Editing an antibody Fv against a bacterial heavy-metal-associated domain-containing protein

Target sequence: MTVDIKSKSIMCSGCAQTITKALMGVIGVKSVSVDVPKKTVTVDFDERTTSELVLRTVMIGAGYPPDA

Starting Fv: VH: QVQLVQSGAEVKKPGASVKVSCKASGYTFTDHFMHWVRQAPGQGLEWMGTIYPKLDYKNYAQKFQGRVSMTRDTSTSTVYMELSSLRYEDTAVYYCARGIEFEIGPGYPGFPSGFDYWGQGTLVTVSS VL: QSVLTQPASVSGSPGQSITISCTGTSSDVGRHNYFSWYQQHPGKAPKLMIYEDSKRPSGVSSRFSGSKSGNTASLTISGLQAEDEADYYCFSILSLSRQVFGGGTKLTVL

Structure prediction before any mutation:
């Protein structure tokens, strides 16, 4: 399953590295890509193992809260 | 020794606004979400929204979108909830409640949830 | 109307065990949605009894236990006592903007 999560806090490649590291630590996440100009995180994950709620919460904890 | 102390009871007319404060002590204010939950007389608990003070990050229940505003002042460890365009059905006790600290870590399959400390409640009465 | 369904009331005698159920819809509640339980005495703020389905916070009696099976959470109170007479609410986070309480269960102790 793939989800796009936007966050206006994404400003640079350092932000992308931090977000990728945090999300790749979640069991069930297969891949993460971050489009810095679009401020969008794309996560491919196993929906039987994790959920969008968990992914969004991890982003908040990493300092990059999703847009409302 | 965690304590959440809320502002006093309010009486408002329909169409007015109310702002309830919640002062936190005994813990690191910015490490926990703060939630607002209300209870109309004789009714159950209703979640209104949350604020994460570290980031000034907010999420509101859809029912209250456009009428609720949650803010914080980190210098006084205080959160505020403002509800506008008050109606008779907004008469309730309003609680602030501290969210359990979530851990970012490998391997947990769910989002931790719960409100481990509650304020004393603030009665807001809407009457003409 | 609540996404989480609880019985309106339950009753038991002192010393008995009782169980309060909390059932979500399968479209809204999955295996990754933790439940918590709150006790509320009249005129008082709610008190956390169980979080993350089955964990007890410090200071909560071991007579209180929680479990989850599928989309149904359960609160079990053993050795029922008069002070257990209260309202009980389940709670779950469906999304960051959809955090929901059950409708509540009034527990009466004979």

The site spans helical target residues from Leu53 to Gly61, with loops at Glu47 to Ser51 and Gly63 to Pro66. HC and LC mark the antibody's heavy and light chains, each numbered sequentially; residues without a chain label are the target's. Initially, HC Phe33, Tyr52, Leu55 and Tyr57 surround Ile60, CDR-H3 lies along the helix, CDR-L3 meets Leu53, and LC His32 rests against the Arg48 loop. Nothing here was measured: all structures and effects on binding are model predictions.

1. HC Phe102→Trp is predicted to be tolerated, ranking about level with the start. The larger CDR-H3 ring keeps Thr57 and trades Gly61 for Ile60, apparently an even exchange. The starting Fv remains the working design.

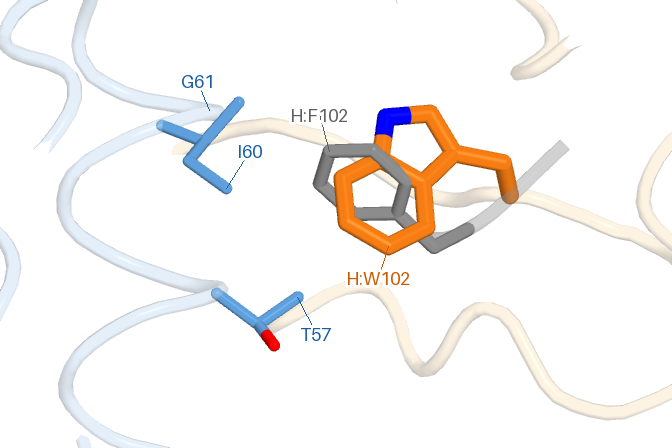
HC Phe102→Trp beside Thr57, Ile60 and Gly61, with the old side chain gray, the new one orange and target residues blue. In every panel, a dashed line is a polar contact in that particular model; the description keeps to bonds found in a majority of the models.

2. LC Leu96→Tyr is predicted to be very damaging and is dropped. This CDR-L3 leucine sits against Leu53, while the variant cannot be placed reliably. A rigid, polar-tipped ring may fit that nonpolar spot poorly.

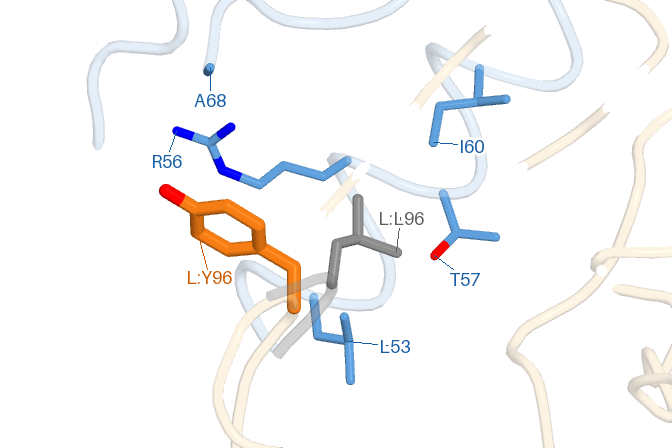
LC Leu96→Tyr with Leu53, Arg56, Thr57, Ile60 and Ala68.

3. HC Phe33→Trp + HC Tyr57→Phe + LC Ser95→Val ranks far lower and is discarded. Both original rings contact Ile60, the tyrosine also meets Pro65, and the serine grazes Leu53. With the new binding mode uncertain, added bulk and the missing hydroxyl are both suspects.

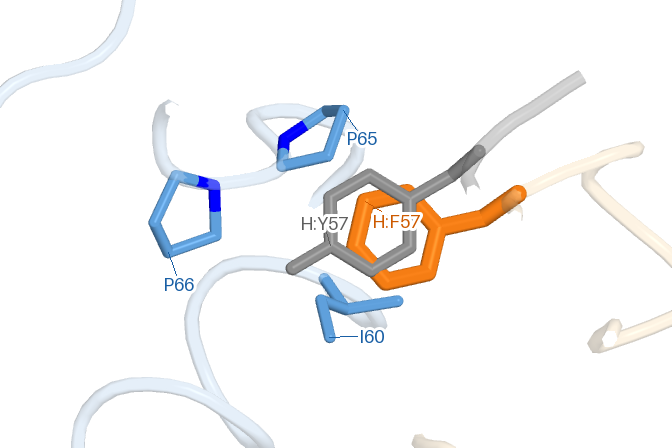
HC Tyr57→Phe near Ile60, Pro65 and Pro66.

4. HC Tyr57→Lys + LC His32→Gln is predicted to weaken binding greatly and is not kept. It removes the ring over Ile60 and Pro65, plus the CDR-L1 histidine that hydrogen-bonds to the Arg48 backbone. No dependable complex emerges, and either loss could matter.

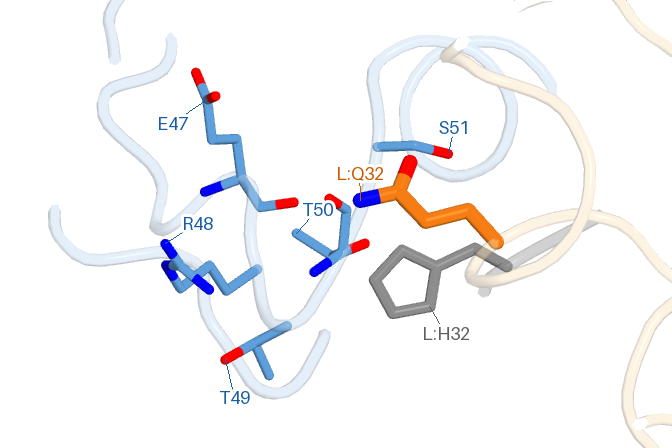
LC His32→Gln laid onto the earlier pose, beside Glu47 through Ser51.

5. HC Phe102→Tyr + LC Ile93→Leu ranks lower, so the working design stands. The original residues touch Thr57 and Gly61, and Leu53, respectively. Both edits look conservative, yet the variant's placement is uncertain and contacts offer no explanation.

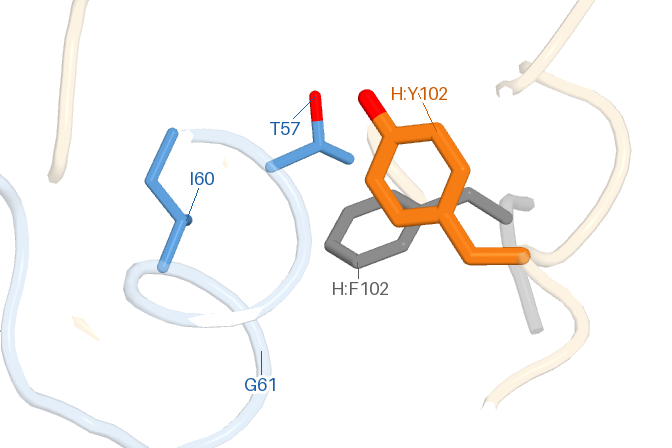
HC Phe102→Tyr near Thr57, Ile60 and Gly61.

6. HC Phe102→Leu + HC Ser113→Asp + LC Arg98→Lys is predicted to be advantageous and becomes the working design. The leucine only brushes Thr57, Ile60 and Gly61, and the other two positions have no persistent target contact before or after. Contacts do not explain the gain, though an aromatic ring is evidently optional at HC 102.

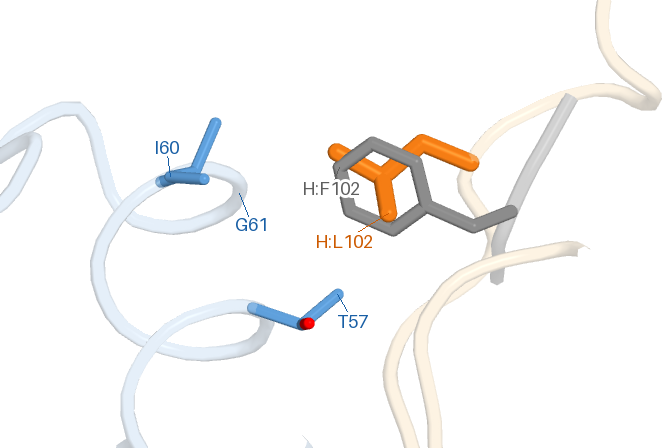
HC Phe102→Leu near Thr57, Ile60 and Gly61.

7. HC Ile100→Leu is predicted to be helpful and is carried forward. Neither side chain makes lasting contact with the target, so the benefit is presumably indirect, perhaps through how CDR-H3 sits.

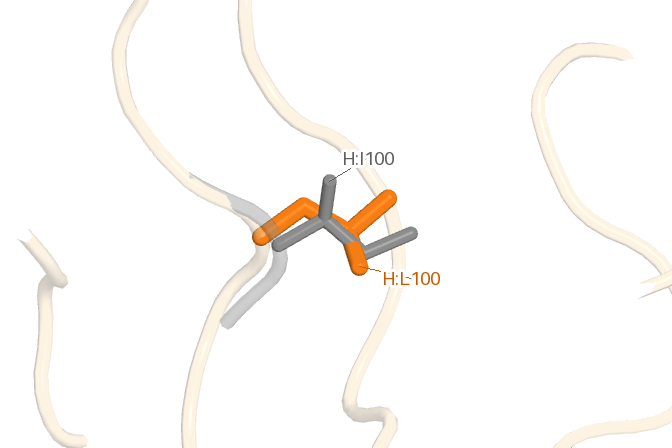
HC Ile100→Leu, with no target residue close enough to draw.

8. HC Tyr57→Val + HC Phe111→Tyr + LC Ser95→Thr ranks much lower and is set aside. In the working design, HC Tyr57 now covers Ile60, Pro65 and Pro66 and hydrogen-bonds to the Pro66 backbone; valine retains only Pro65. HC Tyr111 adds Val54 to its Leu53 and Thr57 contacts, and LC 95 still skims Leu53. The shortened HC 57 is the likeliest cause.

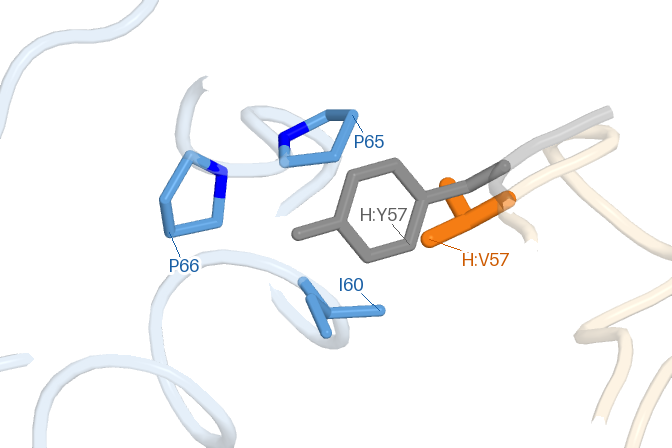
HC Tyr57→Val beside Ile60, Pro65 and Pro66.

9. HC Phe111→Trp + LC Ser95→Asn + LC Leu96→Val is predicted to be very harmful and is rejected. All three positions border Leu53, with the phenylalanine also on Thr57 and the leucine now reaching Ile60. Enlarging one side chain while shortening another may spoil the fit, but the new arrangement is too uncertain to tell.

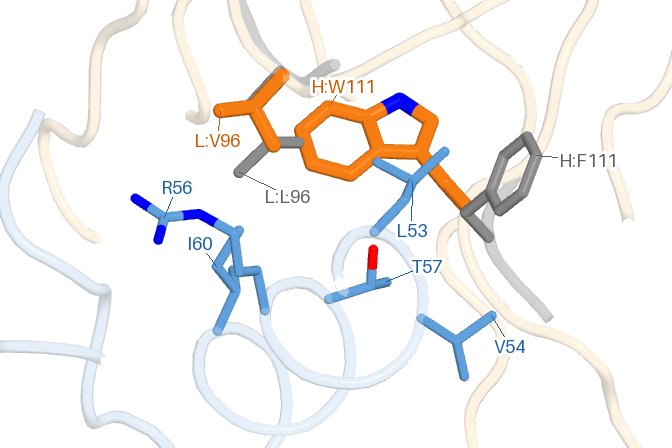
HC Phe111→Trp + LC Leu96→Val around Leu53, Val54, Arg56, Thr57 and Ile60.

10. HC Leu102→His + LC Arg31→Tyr + LC Ile93→Tyr ranks far lower, leaving the working design unchanged. Rings replace side chains that meet Ile60, Arg48 and Leu53, respectively. Crowding is plausible, but without a trustworthy complex no single edit can be blamed.

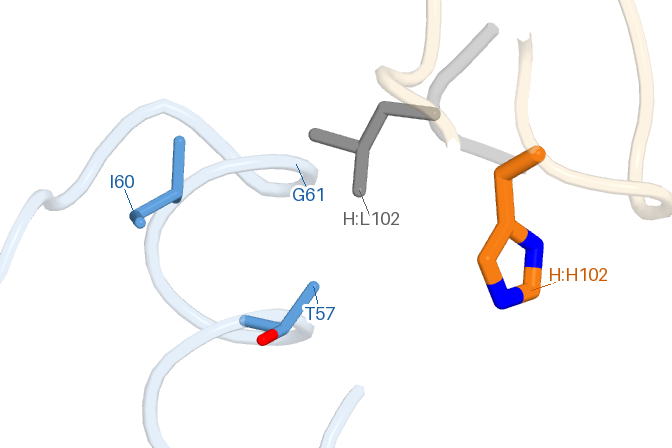
HC Leu102→His laid onto the earlier pose, near Thr57, Ile60 and Gly61.

11. HC Leu102→Arg + HC Ile104→Asp is predicted to weaken binding sharply and is dropped. The Fv shifts: HC 102 moves from Ile60 to Val58, and HC 104 leaves Gly61 to graze Gly25. HC Tyr57 loses its packing against Pro66, HC Phe111 loses Thr57, and LC His32 loses Thr49. This largely nonpolar helix face probably cannot repay the cost of burying charges.

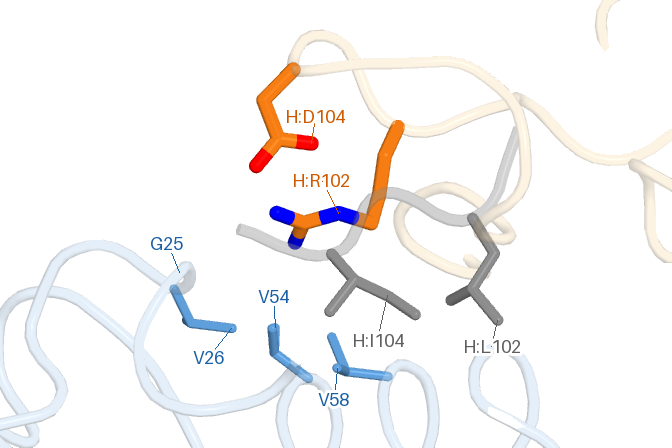
HC Leu102→Arg + HC Ile104→Asp, with the old binder laid onto the new pose, near Gly25, Val26, Val54 and Val58.

12. HC Lys58→Pro + LC Ile93→Thr is predicted to strengthen binding, and both edits enter the working design. The lysine's faint touch on Ala68 disappears, while threonine keeps the Leu53 contact with a smaller side chain. Proline might stiffen CDR-H2 beside HC Tyr57, but contacts leave the gain unexplained and neither edit is isolated.

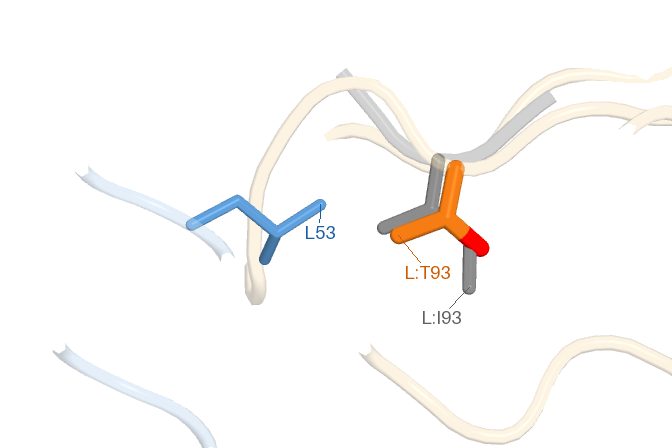
LC Ile93→Thr beside Leu53.

13. HC Leu55→Ile ranks lower and is not adopted. Leucine spans Ile60, Gly63 and Pro65, whereas isoleucine holds only Pro65, and HC Leu102 also loses Ile60. The two are equally large and similarly hydrophobic, so shape seems to matter in this part of CDR-H2.

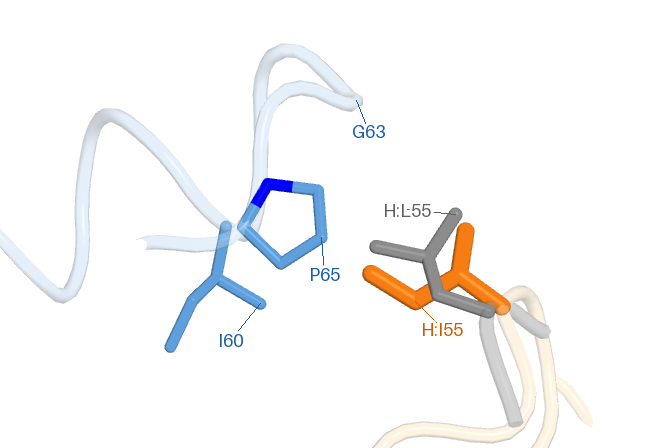
HC Leu55→Ile near Ile60, Gly63 and Pro65.

14. HC Tyr57→Val, this time alone, is predicted to be very damaging and is discarded. Again only Pro65 remains: Ile60, Pro66 and the backbone hydrogen bond are gone, as is HC Leu102's contact with Ile60. Valine lacks both the reach and the hydroxyl, and this edit could account for trial 8 by itself.

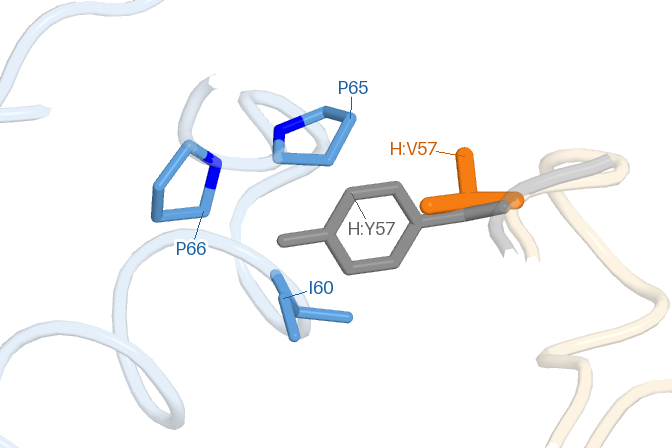
HC Tyr57→Val with Ile60, Pro65 and Pro66.

15. HC Tyr57→Trp + LC Leu96→Arg ranks far lower and goes no further. Tryptophan is aromatic but cannot reproduce tyrosine's hydrogen-bonding geometry, and arginine puts a charge where leucine meets Leu53 and Ile60. Either could be responsible, as the model finds no convincing placement.

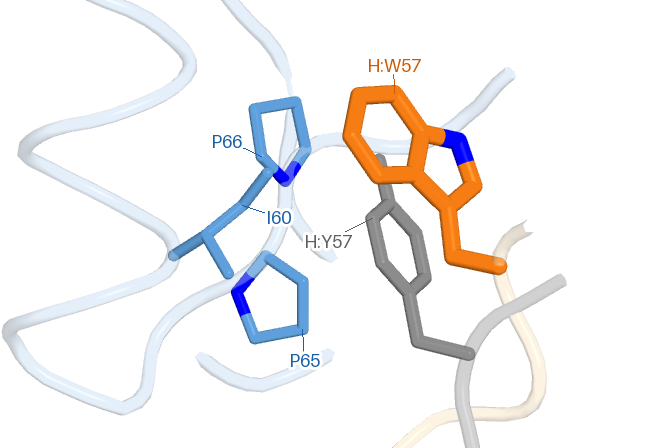
HC Tyr57→Trp near Ile60, Pro65 and Pro66.

16. HC Ile104→Gln + LC Leu94→Gly is predicted to be very harmful and is left out. HC 104 still meets Gly61, LC 94 still grazes Leu53, and LC His32 loses Ser51. Such small contact changes hardly explain the drop; added polarity at the helix or a looser CDR-L3 might.

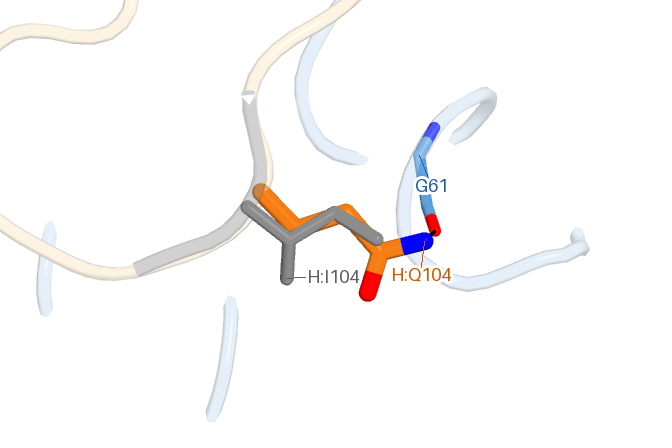
HC Ile104→Gln beside Gly61.

17. HC Leu55→Glu is predicted to weaken binding, so leucine stays. Glutamate keeps Gly63 and Pro65 but gives up Ile60, and brings a charge to a nonpolar patch. Isoleucine also loses Ile60, suggesting that this contact is what favors leucine.

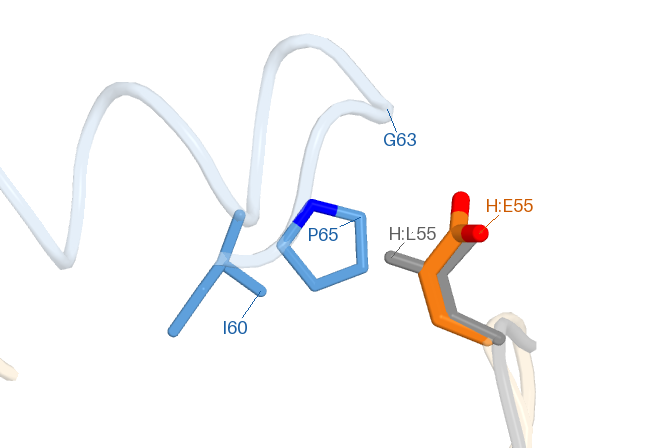
HC Leu55→Glu near Ile60, Gly63 and Pro65.

18. HC Tyr57→Arg + HC Gly107→Arg + LC Thr93→Phe ranks much lower and is rejected. It removes the tyrosine that binds Pro66, replaces a CDR-H3 glycine skimming Gly25, and adds bulk beside Leu53. The resulting complex is unresolved, though losing that tyrosine is a likely contributor.

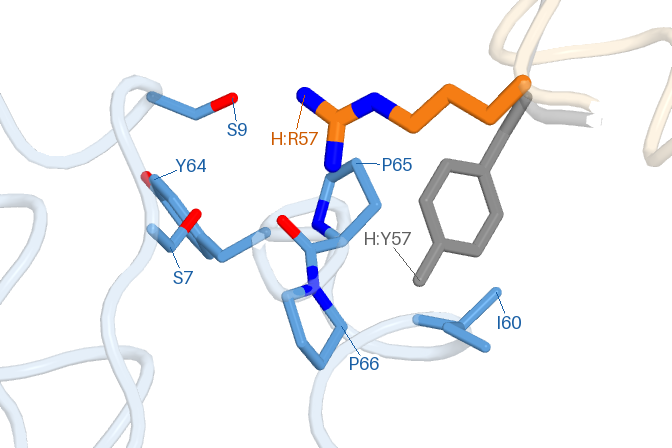
HC Tyr57→Arg laid onto the earlier pose, with Ser7, Ser9, Ile60, Tyr64, Pro65 and Pro66.

The best design comes from trial 12 and carries HC Lys58→Pro + HC Ile100→Leu + HC Phe102→Leu + HC Ser113→Asp + LC Ile93→Thr + LC Arg98→Lys. It ranks far higher than the start, with moderate confidence in its predicted interface.

Final Fv: VH: QVQLVQSGAEVKKPGASVKVSCKASGYTFTDHFMHWVRQAPGQGLEWMGTIYPKLDYPNYAQKFQGRVSMTRDTSTSTVYMELSSLRYEDTAVYYCARGLELEIGPGYPGFPDGFDYWGQGTLVTVSS VL: QSVLTQPASVSGSPGQSITISCTGTSSDVGRHNYFSWYQQHPGKAPKLMIYEDSKRPSGVSSRFSGSKSGNTASLTISGLQAEDEADYYCFSTLSLSKQVFGGGTKLTVL

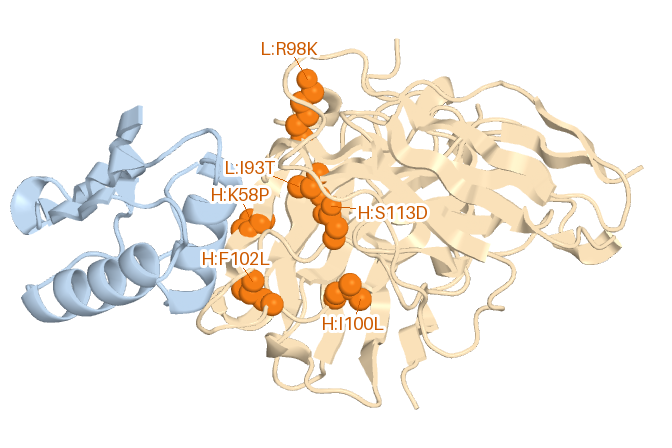
The final complex, with the target pale blue, the binder pale orange and side chains that differ from the start as orange spheres.

The predictions favor close-fitting nonpolar cover for Ile60 and Leu53, with backbone hydrogen bonds on either flank. Around Ile60, they favor keeping HC Phe33 and Tyr52, leucine at HC 55, and especially tyrosine at HC 57, which also stacks on Pro65 and bonds to Pro66. HC Leu102 and Ile104 supply uncharged, aliphatic cover near Gly61. Leu53 is served by HC Phe111, LC Leu96 and the compact LC Thr93. LC His32 holds the Arg48 to Ser51 loop, finally bonding to the Glu47 backbone.

The clearest things to avoid are shortening HC Tyr57, changing the shape or charge of HC Leu55, and putting tyrosine at LC 96. Charges along the helix face and rings at LC 93 also look unfavorable, though they appear only in combinations. The predictions favor preserving the main contacts while making modest edits nearby, such as HC Ile100→Leu, even where the side chain has no lasting contact with the target.